User: The target is the DUF5808 domain-containing protein from Actinomycetes bacterium.
Target sequence: MRRTNQLAAATAVALIGLAVLQERRKPPAQRSWHGHVLGFVPYDLRPPTVSRFRRAWWNPSDQRVFTERDFGVGWAVNLPSLVRFASEVLKAR
Starting binder sequence: SREEMLRALVDLFERHGEVFPDSPVFHMLAAGVLLEYGESLEDLEEAGRFARIALEKAKKTGNPETIAFAEAFYKRFLKEKEEKEKALQ

Predicted complex (target, then binder):
Amino acid sequence: MRRTNQLAAATAVALIGLAVLQERRKPPAQRSWHGHVLGFVPYDLRPPTVSRFRRAWWNPSDQRVFTERDFGVGWAVNLPSLVRFASEVLKAR
Amino acid sequence: SREEMLRALVDLFERHGEVFPDSPVFHMLAAGVLLEYGESLEDLEEAGRFARIALEKAKKTGNPETIAFAEAFYKRFLKEKEEKEKALQ
């Protein structure tokens, strides 16, 4: 495995660990298992659903290219918005 | 130990920031973990250094979205840092 992939894997594990720690520091009644690591990196450790998957990866009404990931840590790519962004870049040339 | 774990996380995030020089996110992570889990005024000063590096990297990109993202983080960071400095004094 290349060095870059090892570094990325270590960082993903660290972010998941930080997300779990943030939830474990809360009283059990306040643990939602989704939110933002250190206030800005999204996480969602709830069981995946089709609705959240679609909102993250295929949401035509959402203008954001990078959406909050439906499961895991970090962002997802909203494919309809990515296509629109790329089309706009091509028109501006 | 807690301190060793904190240092390992900071090192990990800083090394990512060096590999990805156009992204402010990893220096923001280093600043954030020091701010949240650091226990000394020295940790808070180091957090401030990483937060400024992240803002500088964002500004160098020239990308308005990236700059706004980093500026919003920096604003929240400074407010929380001031609060923690008072608590440690």
């Amino acid at each position: 495995m290349r060095r870059t992939n090892q570094l990325a894997a270590a960082t993903a594990v660290a972010l998941i660990g930080l997300a779990v720690l943030q939830e474990r520091r809360k009283p059990p009644a306040q643990r939602s298992w989704h939110g933002h690591v250190l206030g800005f990196v999204p996480y969602d450790l709830r069981p995946p659903t089709v609705s959240r998957f679609r909102r993250a990866w295929w949401n035509p009404s959402d203008q954001r290219v990078f959406t909050e990931r439906d499961f895991g840590v970090g962002w997802a790519v909203n494919l309809p918005s990515l296509v629109r962004f790329a089309s706009e870049v091509l028109k501006a040339r | 130990s807690r301190e060793e774990m904190l240092r390992a996380l900071v090192d990990l995030f800083e090394r990512h920031g060096e590999v990805f020089p156009d992204s402010p996110v990893f220096h923001m992570l280093a600043a954030g973990v020091l701010l949240e889990y650091g226990e000394s005024l020295e940790d808070l000063e180091e957090a401030g250094r990483f937060a400024r590096i992240a803002l500088e990297k964002a500004k160098k990109t020239g990308n308005p979205e990236t700059i706004a993202f980093a500026e919003a983080f920096y604003k929240r960071f400074l407010k929380e840092k001031e609060e923690k400095e008072k608590a440690l004094q």
Nothing here is measured: the structures and binding effects alike are what a structure prediction model expects, and real binding may differ.
I'm planning to introduce A to D at position 72, in helix 4 of the binder. What happens to binding?

Model: Binding is predicted to decrease, so the parent sequence stays as it is. A72 has no lasting contact with the target, and with D72 the model settles on no pose it trusts, so contacts can't explain the drop. One possibility is that a negative charge is unwelcome right beside F73, which rests on the target's F40.

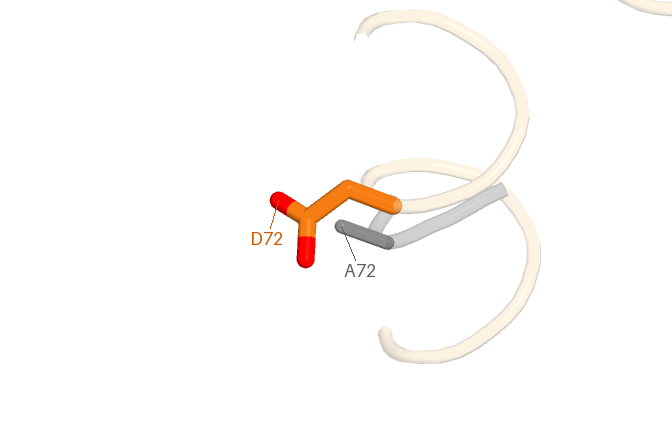
Close-up of A to D at position 72, with the old side chain in gray and the new one in orange; no target residue is close enough to be drawn. Only one of the repeated predictions is pictured each time, with dashes for its possible hydrogen bonds; the text goes by what most predictions agree on, which may be fewer bonds.

User: Next door in helix 4, F73 touches the target's F40. If the F to I variant at position 73 were made, would it lose grip on the target?

Model: Yes, its grip is predicted to loosen, and F73 stays. The modelled complex with I73 is too uncertain to read contacts from. I73 is still greasy but has no aromatic ring, and that ring is probably what suits F40.

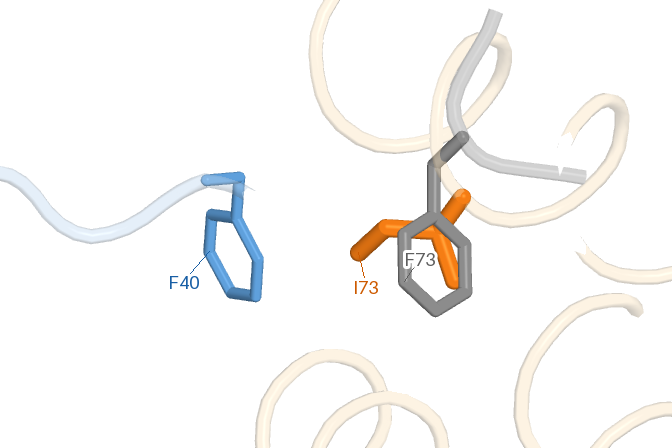
Close-up of F to I at position 73, with the target's F40.

User: Could I trouble you to assess whether R to F at position 76, also in helix 4, turns this binder into a better or a worse binder?

Model: A worse binder, by the prediction, and R76 is kept. R76 only grazes the target's G39 and F40. One might expect F76 to add greasy contact with F40, but the model gives no dependable placement for this variant, so the contacts leave the result unexplained.

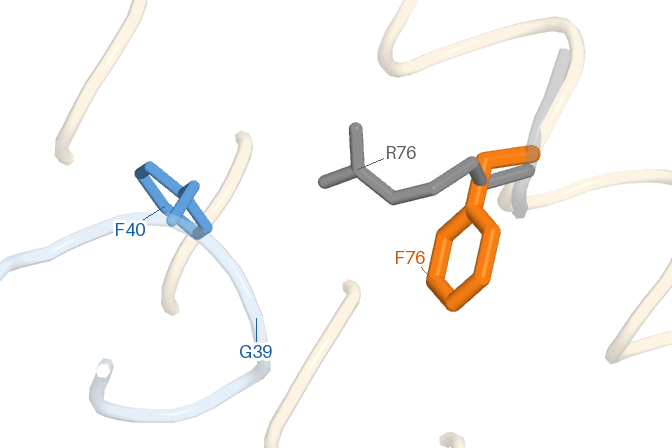
Close-up of R to F at position 76, the variant laid onto the earlier design's pose, with the target's G39 and F40.

User: What is the expected binding outcome of F to P at position 26, early in helix 2?

Model: Probably much improved binding, and the swap is carried forward: the parent sequence now has P26. F26 merely brushes the target's T11, and P26 has no steady contact at all. The changes are elsewhere. The binder's F13 now rests on T11 and A14 but leaves L18, and V19 reaches T4, while H16 loses L7 and Y37 loses its packing on R25. That mix doesn't clearly account for so large a gain. Proline's stiffness may suit the early part of this helix, which would help the binder's own shape more than its contacts.

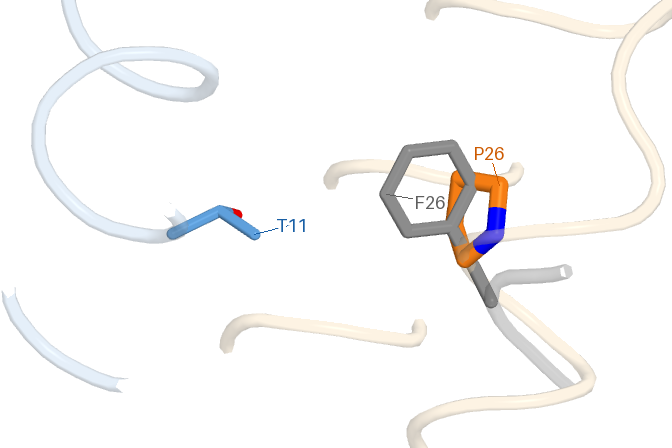
Close-up of F to P at position 26, with the target's T11.

User: Describe the binding consequence of the L to I variant at position 29, in helix 2.

Model: Decline, and a large one in the prediction, so L29 stays. L29 sits against the target's L15 and F40. I29 keeps both and adds V41, so its own contacts don't explain the loss. Elsewhere, the binder's V19 lets go of T4 and V33 lets go of L38, which may be part of the cost.

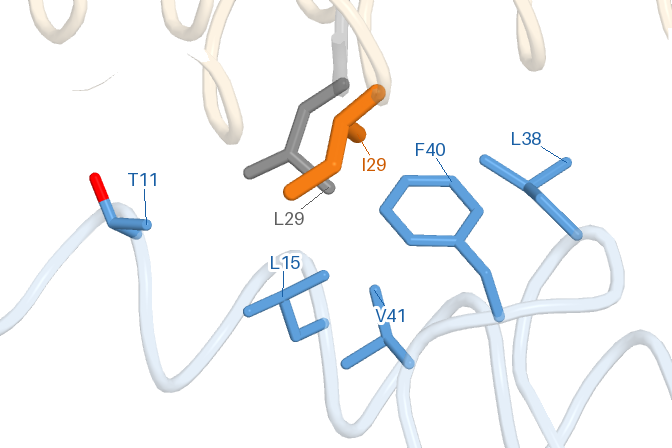
Close-up of L to I at position 29, with the target's T11, L15, L38, F40 and V41.

User: I'm planning to introduce L to F at position 9, in helix 1. What happens to binding?

Model: Binding is predicted to decrease, and L9 is kept. L9 lies on the target's L18; F9 holds L18 and also reaches A14. More contact doesn't help here, perhaps because the bulkier ring crowds this spot.

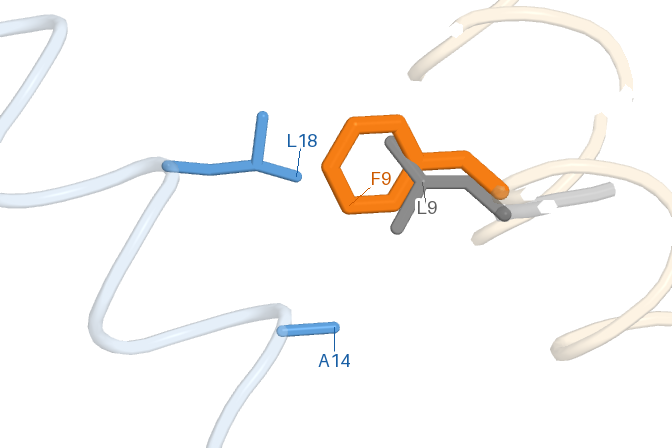
Close-up of L to F at position 9, with the target's A14 and L18.

User: R15, in helix 1, sits near the target's R3. If the R to Q variant at position 15 were made, would it lose grip on the target?

Model: No, its grip is predicted to stay about the same, and the parent sequence keeps R15. The swap replaces two neighboring positive charges with a hydrogen bond between Q15 and R3. That looks like better chemistry, but this spot probably contributes little either way.

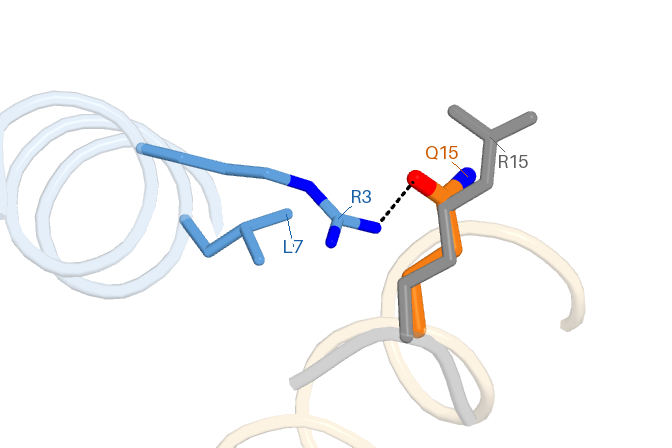
Close-up of R to Q at position 15, with the target's R3 and L7.

User: Could I trouble you to assess whether F to E at position 20, in the loop after helix 1, turns this binder into a better or a worse binder?

Model: A better binder, by the prediction, and the swap is kept: the parent sequence now carries P26 and E20. Both F20 and E20 lie against the target's T4. With E20, the binder's H16 also gains contact with L7 and A8. A charged side chain probably suits polar T4 better than a greasy ring does.

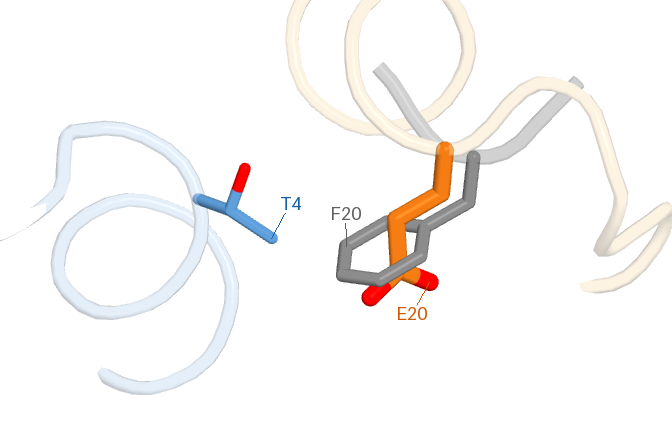
Close-up of F to E at position 20, with the target's T4.

User: What is the expected binding outcome of S to T at position 40, in a loop?

Model: Probably unchanged binding, and S40 stays. Neither side chain has a steady contact with the target. The two are also alike, both small and polar, so a neutral result is unsurprising.

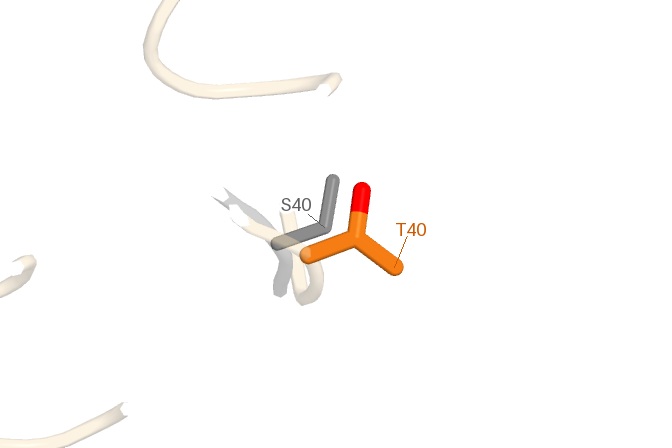
Close-up of S to T at position 40; no target residue is close enough to be drawn.

User: Back to helix 4. Describe the binding consequence of the F to Y variant at position 73.

Model: None, or close to it, in the prediction; the parent sequence keeps F73. Y73 rests on the target's F40 just as F73 does, and the binder's V25 touches F40 as well. Y73 keeps the aromatic ring, which is likely why it holds level where I73 did not.

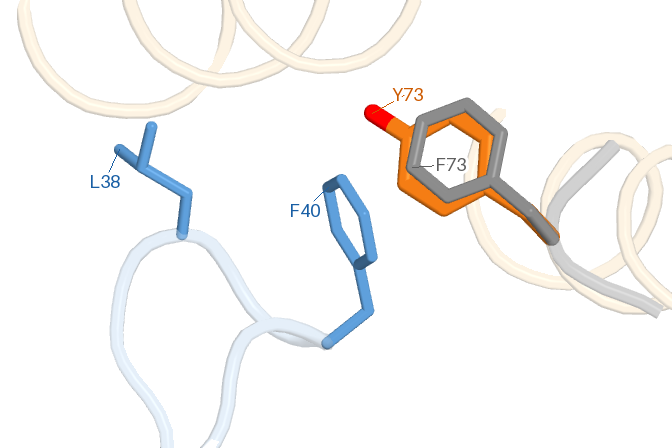
Close-up of F to Y at position 73, with the target's L38 and F40.

User: I'm planning to introduce F to Q at position 13, in helix 1. What happens to binding?

Model: Binding is predicted to decrease sharply, so F13 stays. F13 lies against the target's T11 and A14. Q13 keeps only T11, through a hydrogen bond. That one polar link probably can't repay the greasy surface lost with the ring.

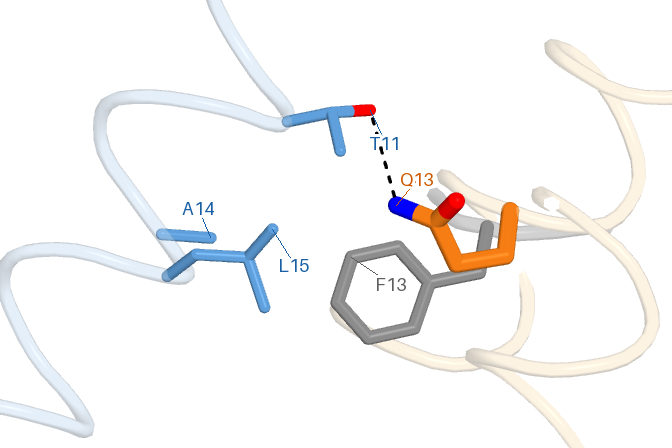
Close-up of F to Q at position 13, with the target's T11, A14 and L15.

User: If the F to Q variant at position 73 were made, would it lose grip on the target?

Model: Yes, its grip is predicted to loosen, and F73 remains. Q73 has no steady contact with the target, so F40 loses this partner. The binder's L9 and Y37 both leave L18, and F69 leaves W75. F13 gains L18 and E36 forms a salt bridge with R25, but these don't make up the difference. A polar side chain is probably a poor match for F40.

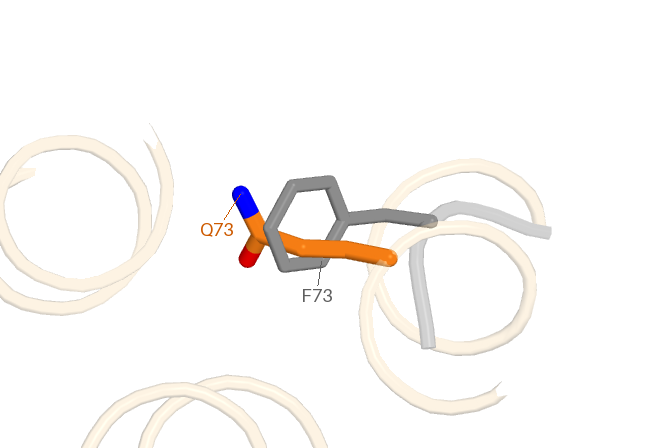
Close-up of F to Q at position 73, the old binder laid onto the new pose; no target residue is close enough to be drawn.

User: Could I trouble you to assess whether R to K at position 15 turns this binder into a better or a worse binder?

Model: Neither; it is predicted to stay comparable, and R15 is kept. In the current parent sequence R15 just brushes the target's L7, while K15 rests on it more firmly. The positive charge is the same, and the extra contact seems to count for little.

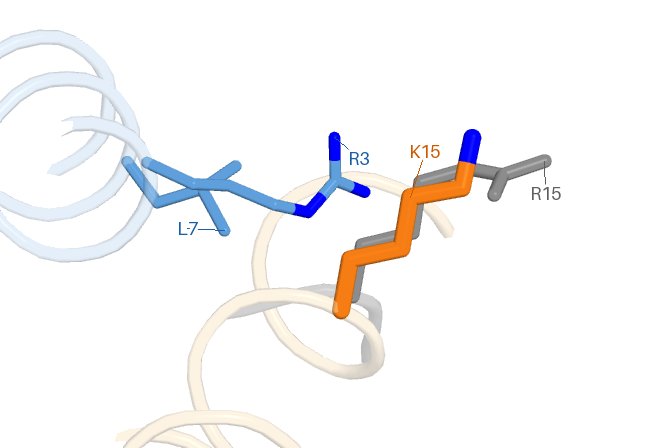
Close-up of R to K at position 15, with the target's R3 and L7.

User: What is the expected binding outcome of E to Y at position 20?

Model: Probably diminished binding, so E20 stays. Y20 still lies against the target's T4, but the binder's L9 loses L18. E36 gains a salt bridge with R25, which doesn't rescue the variant. As with F20, a large aromatic ring seems to suit this spot less well than E20.

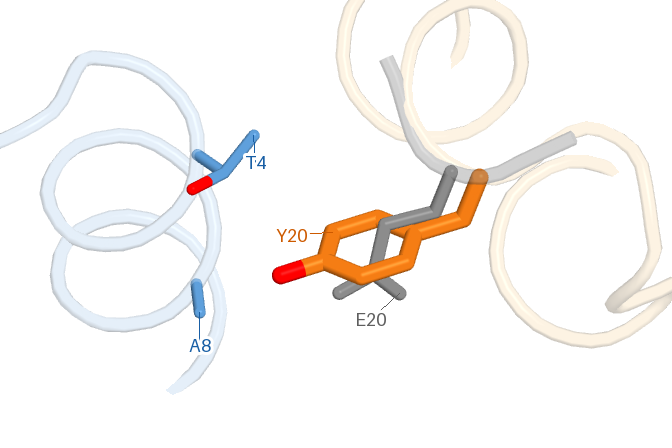
Close-up of E to Y at position 20, with the target's T4 and A8.

User: Describe the binding consequence of the L to V variant at position 9.

Model: None, or nearly so, by the prediction, and the parent sequence keeps L9. The smaller V9 no longer holds the target's L18, while the binder's E36 picks up a salt bridge with R25. The two changes may roughly cancel.

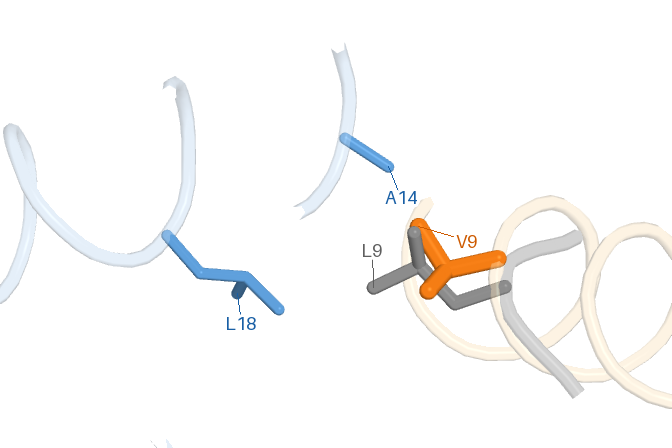
Close-up of L to V at position 9, with the target's A14 and L18.

User: I'm planning to introduce H to I at position 16, in the middle of helix 1's contacts. What happens to binding?

Model: Binding is predicted to decrease sharply, and H16 is kept. H16 touches the target's L7, A8 and T11, and also hydrogen-bonds to T11. For I16 the model offers no pose firm enough to compare. Its side chain can't form that hydrogen bond, which is a likely part of the loss.

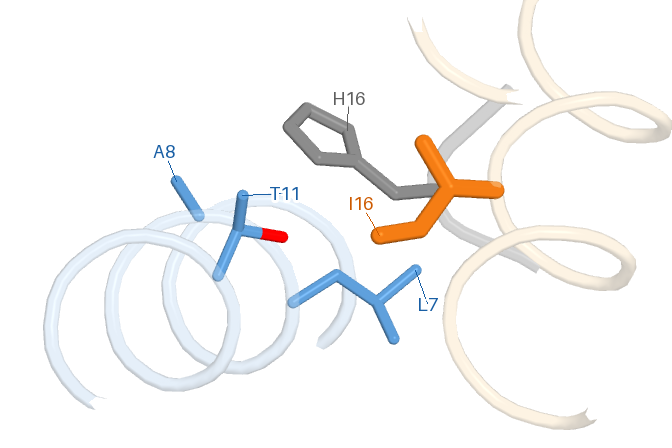
Close-up of H to I at position 16, with the target's L7, A8 and T11.

User: If the E to D variant at position 36, in helix 2, were made, would it lose grip on the target?

Model: No, its grip is predicted to stay about the same, and E36 remains. E36 has only fleeting contact with the target's Q22 and L38; D36 settles against L38. The negative charge survives the swap, which may be why little changes.

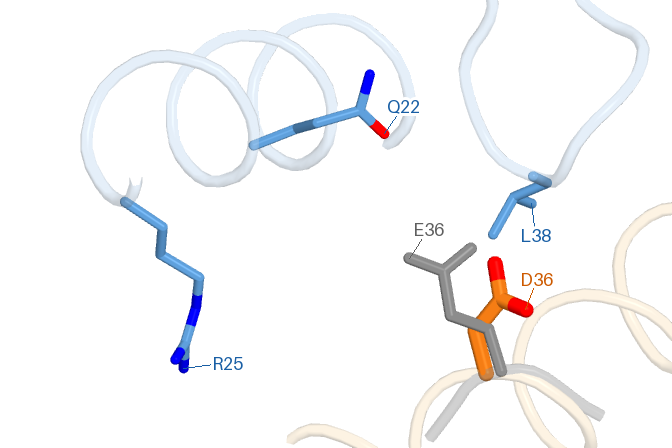
Close-up of E to D at position 36, with the target's Q22, R25 and L38.

User: L to I at position 29 came up in an earlier round, before E20 was in the parent sequence. Could I trouble you to assess whether it now turns this binder into a better or a worse binder?

Model: A better binder this time, by the prediction, and the swap is carried forward: the parent sequence now has P26, E20 and I29. I29 keeps the target's L15 and F40 and adds L38, though the binder's L9 loses L18 and V33 loses L38. The only difference from the earlier parent sequence is E20 in place of F20, so the effect of I29 seems to depend on that background. The contacts don't show how.

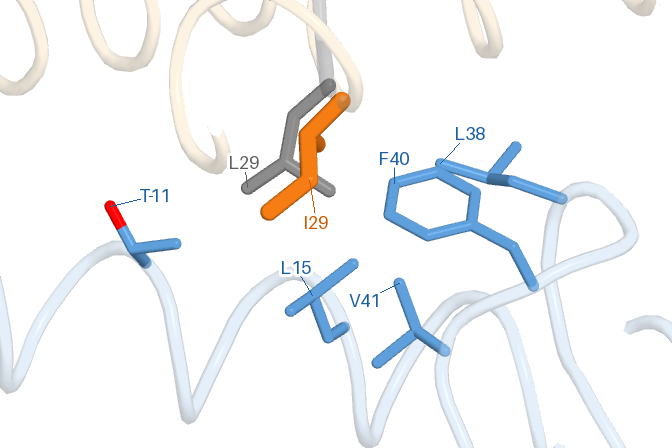
Close-up of L to I at position 29, with the target's T11, L15, L38, F40 and V41.

User: What is the expected binding outcome of L to W at position 9?

Model: Probably much diminished binding, so L9 stays. L9 grazes the target's A14 and L18, whereas W9 has no steady contact, and the binder's I29 comes off F40. W9 is bulkier still than F9, and size is again the likely problem.

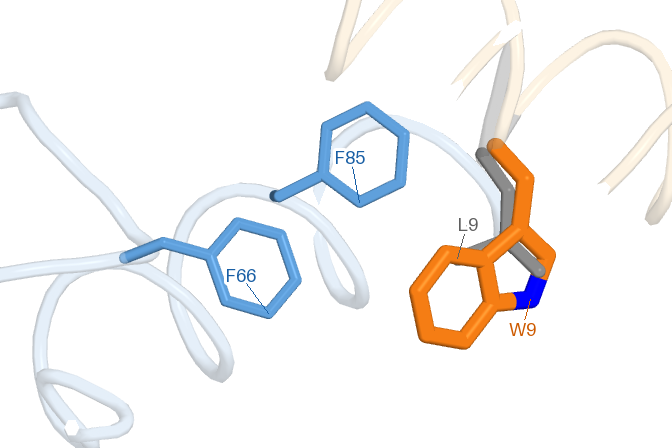
Close-up of L to W at position 9, the old binder laid onto the new pose, with the target's F66 and F85.

User: Which design comes out on top?

Model: The one with E20, P26 and I29, predicted to bind far better than the start.
Final binder sequence: SREEMLRALVDLFERHGEVEPDSPVPHMIAAGVLLEYGESLEDLEEAGRFARIALEKAKKTGNPETIAFAEAFYKRFLKEKEEKEKALQ

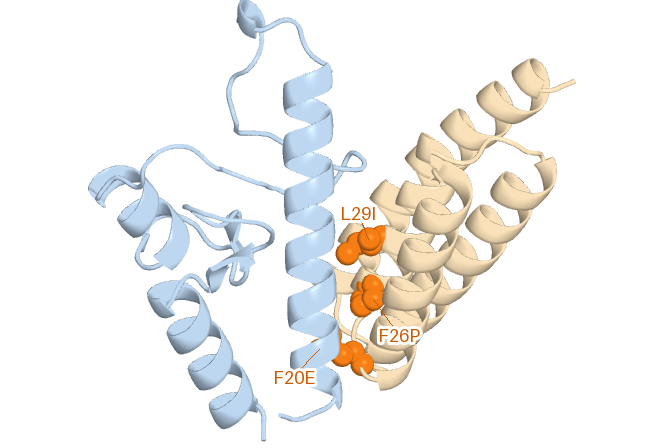
The whole final complex, with the target in pale blue, the binder in pale orange, and the side chains that differ from the start as orange spheres.

User: So what does this target want from a binder?

Model: The predictions favor a mostly greasy contact surface with a few well-placed polar groups.

In helix 1, position 13 favors a large aromatic such as F against the target's T11 and A14; Q is costly. Position 16 favors H, which touches L7, A8 and T11 and hydrogen-bonds to T11; greasy I is costly. Position 9 favors a modest greasy side chain, L or V, and F or W should be avoided. Position 15 is forgiving: R, K and Q come out level.

In the loop, position 20 favors E beside T4 over either F or Y.

In helix 2, P is strongly favored at position 26, though probably not through direct contact. Position 29 wants a greasy side chain against L15 and F40, but I beats L only once E20 is present. Position 36 accepts either acid, E or D.

In helix 4, position 73 needs an aromatic ring, F or Y, against F40; I and Q both fall short. Nearby, D at position 72 and F at position 76 are best avoided, for reasons the contacts don't reveal.

L12, V19, M28, Y37 and F69 also touch the target in the final model. None of them was varied, so keeping them is the cautious choice, not a tested lesson.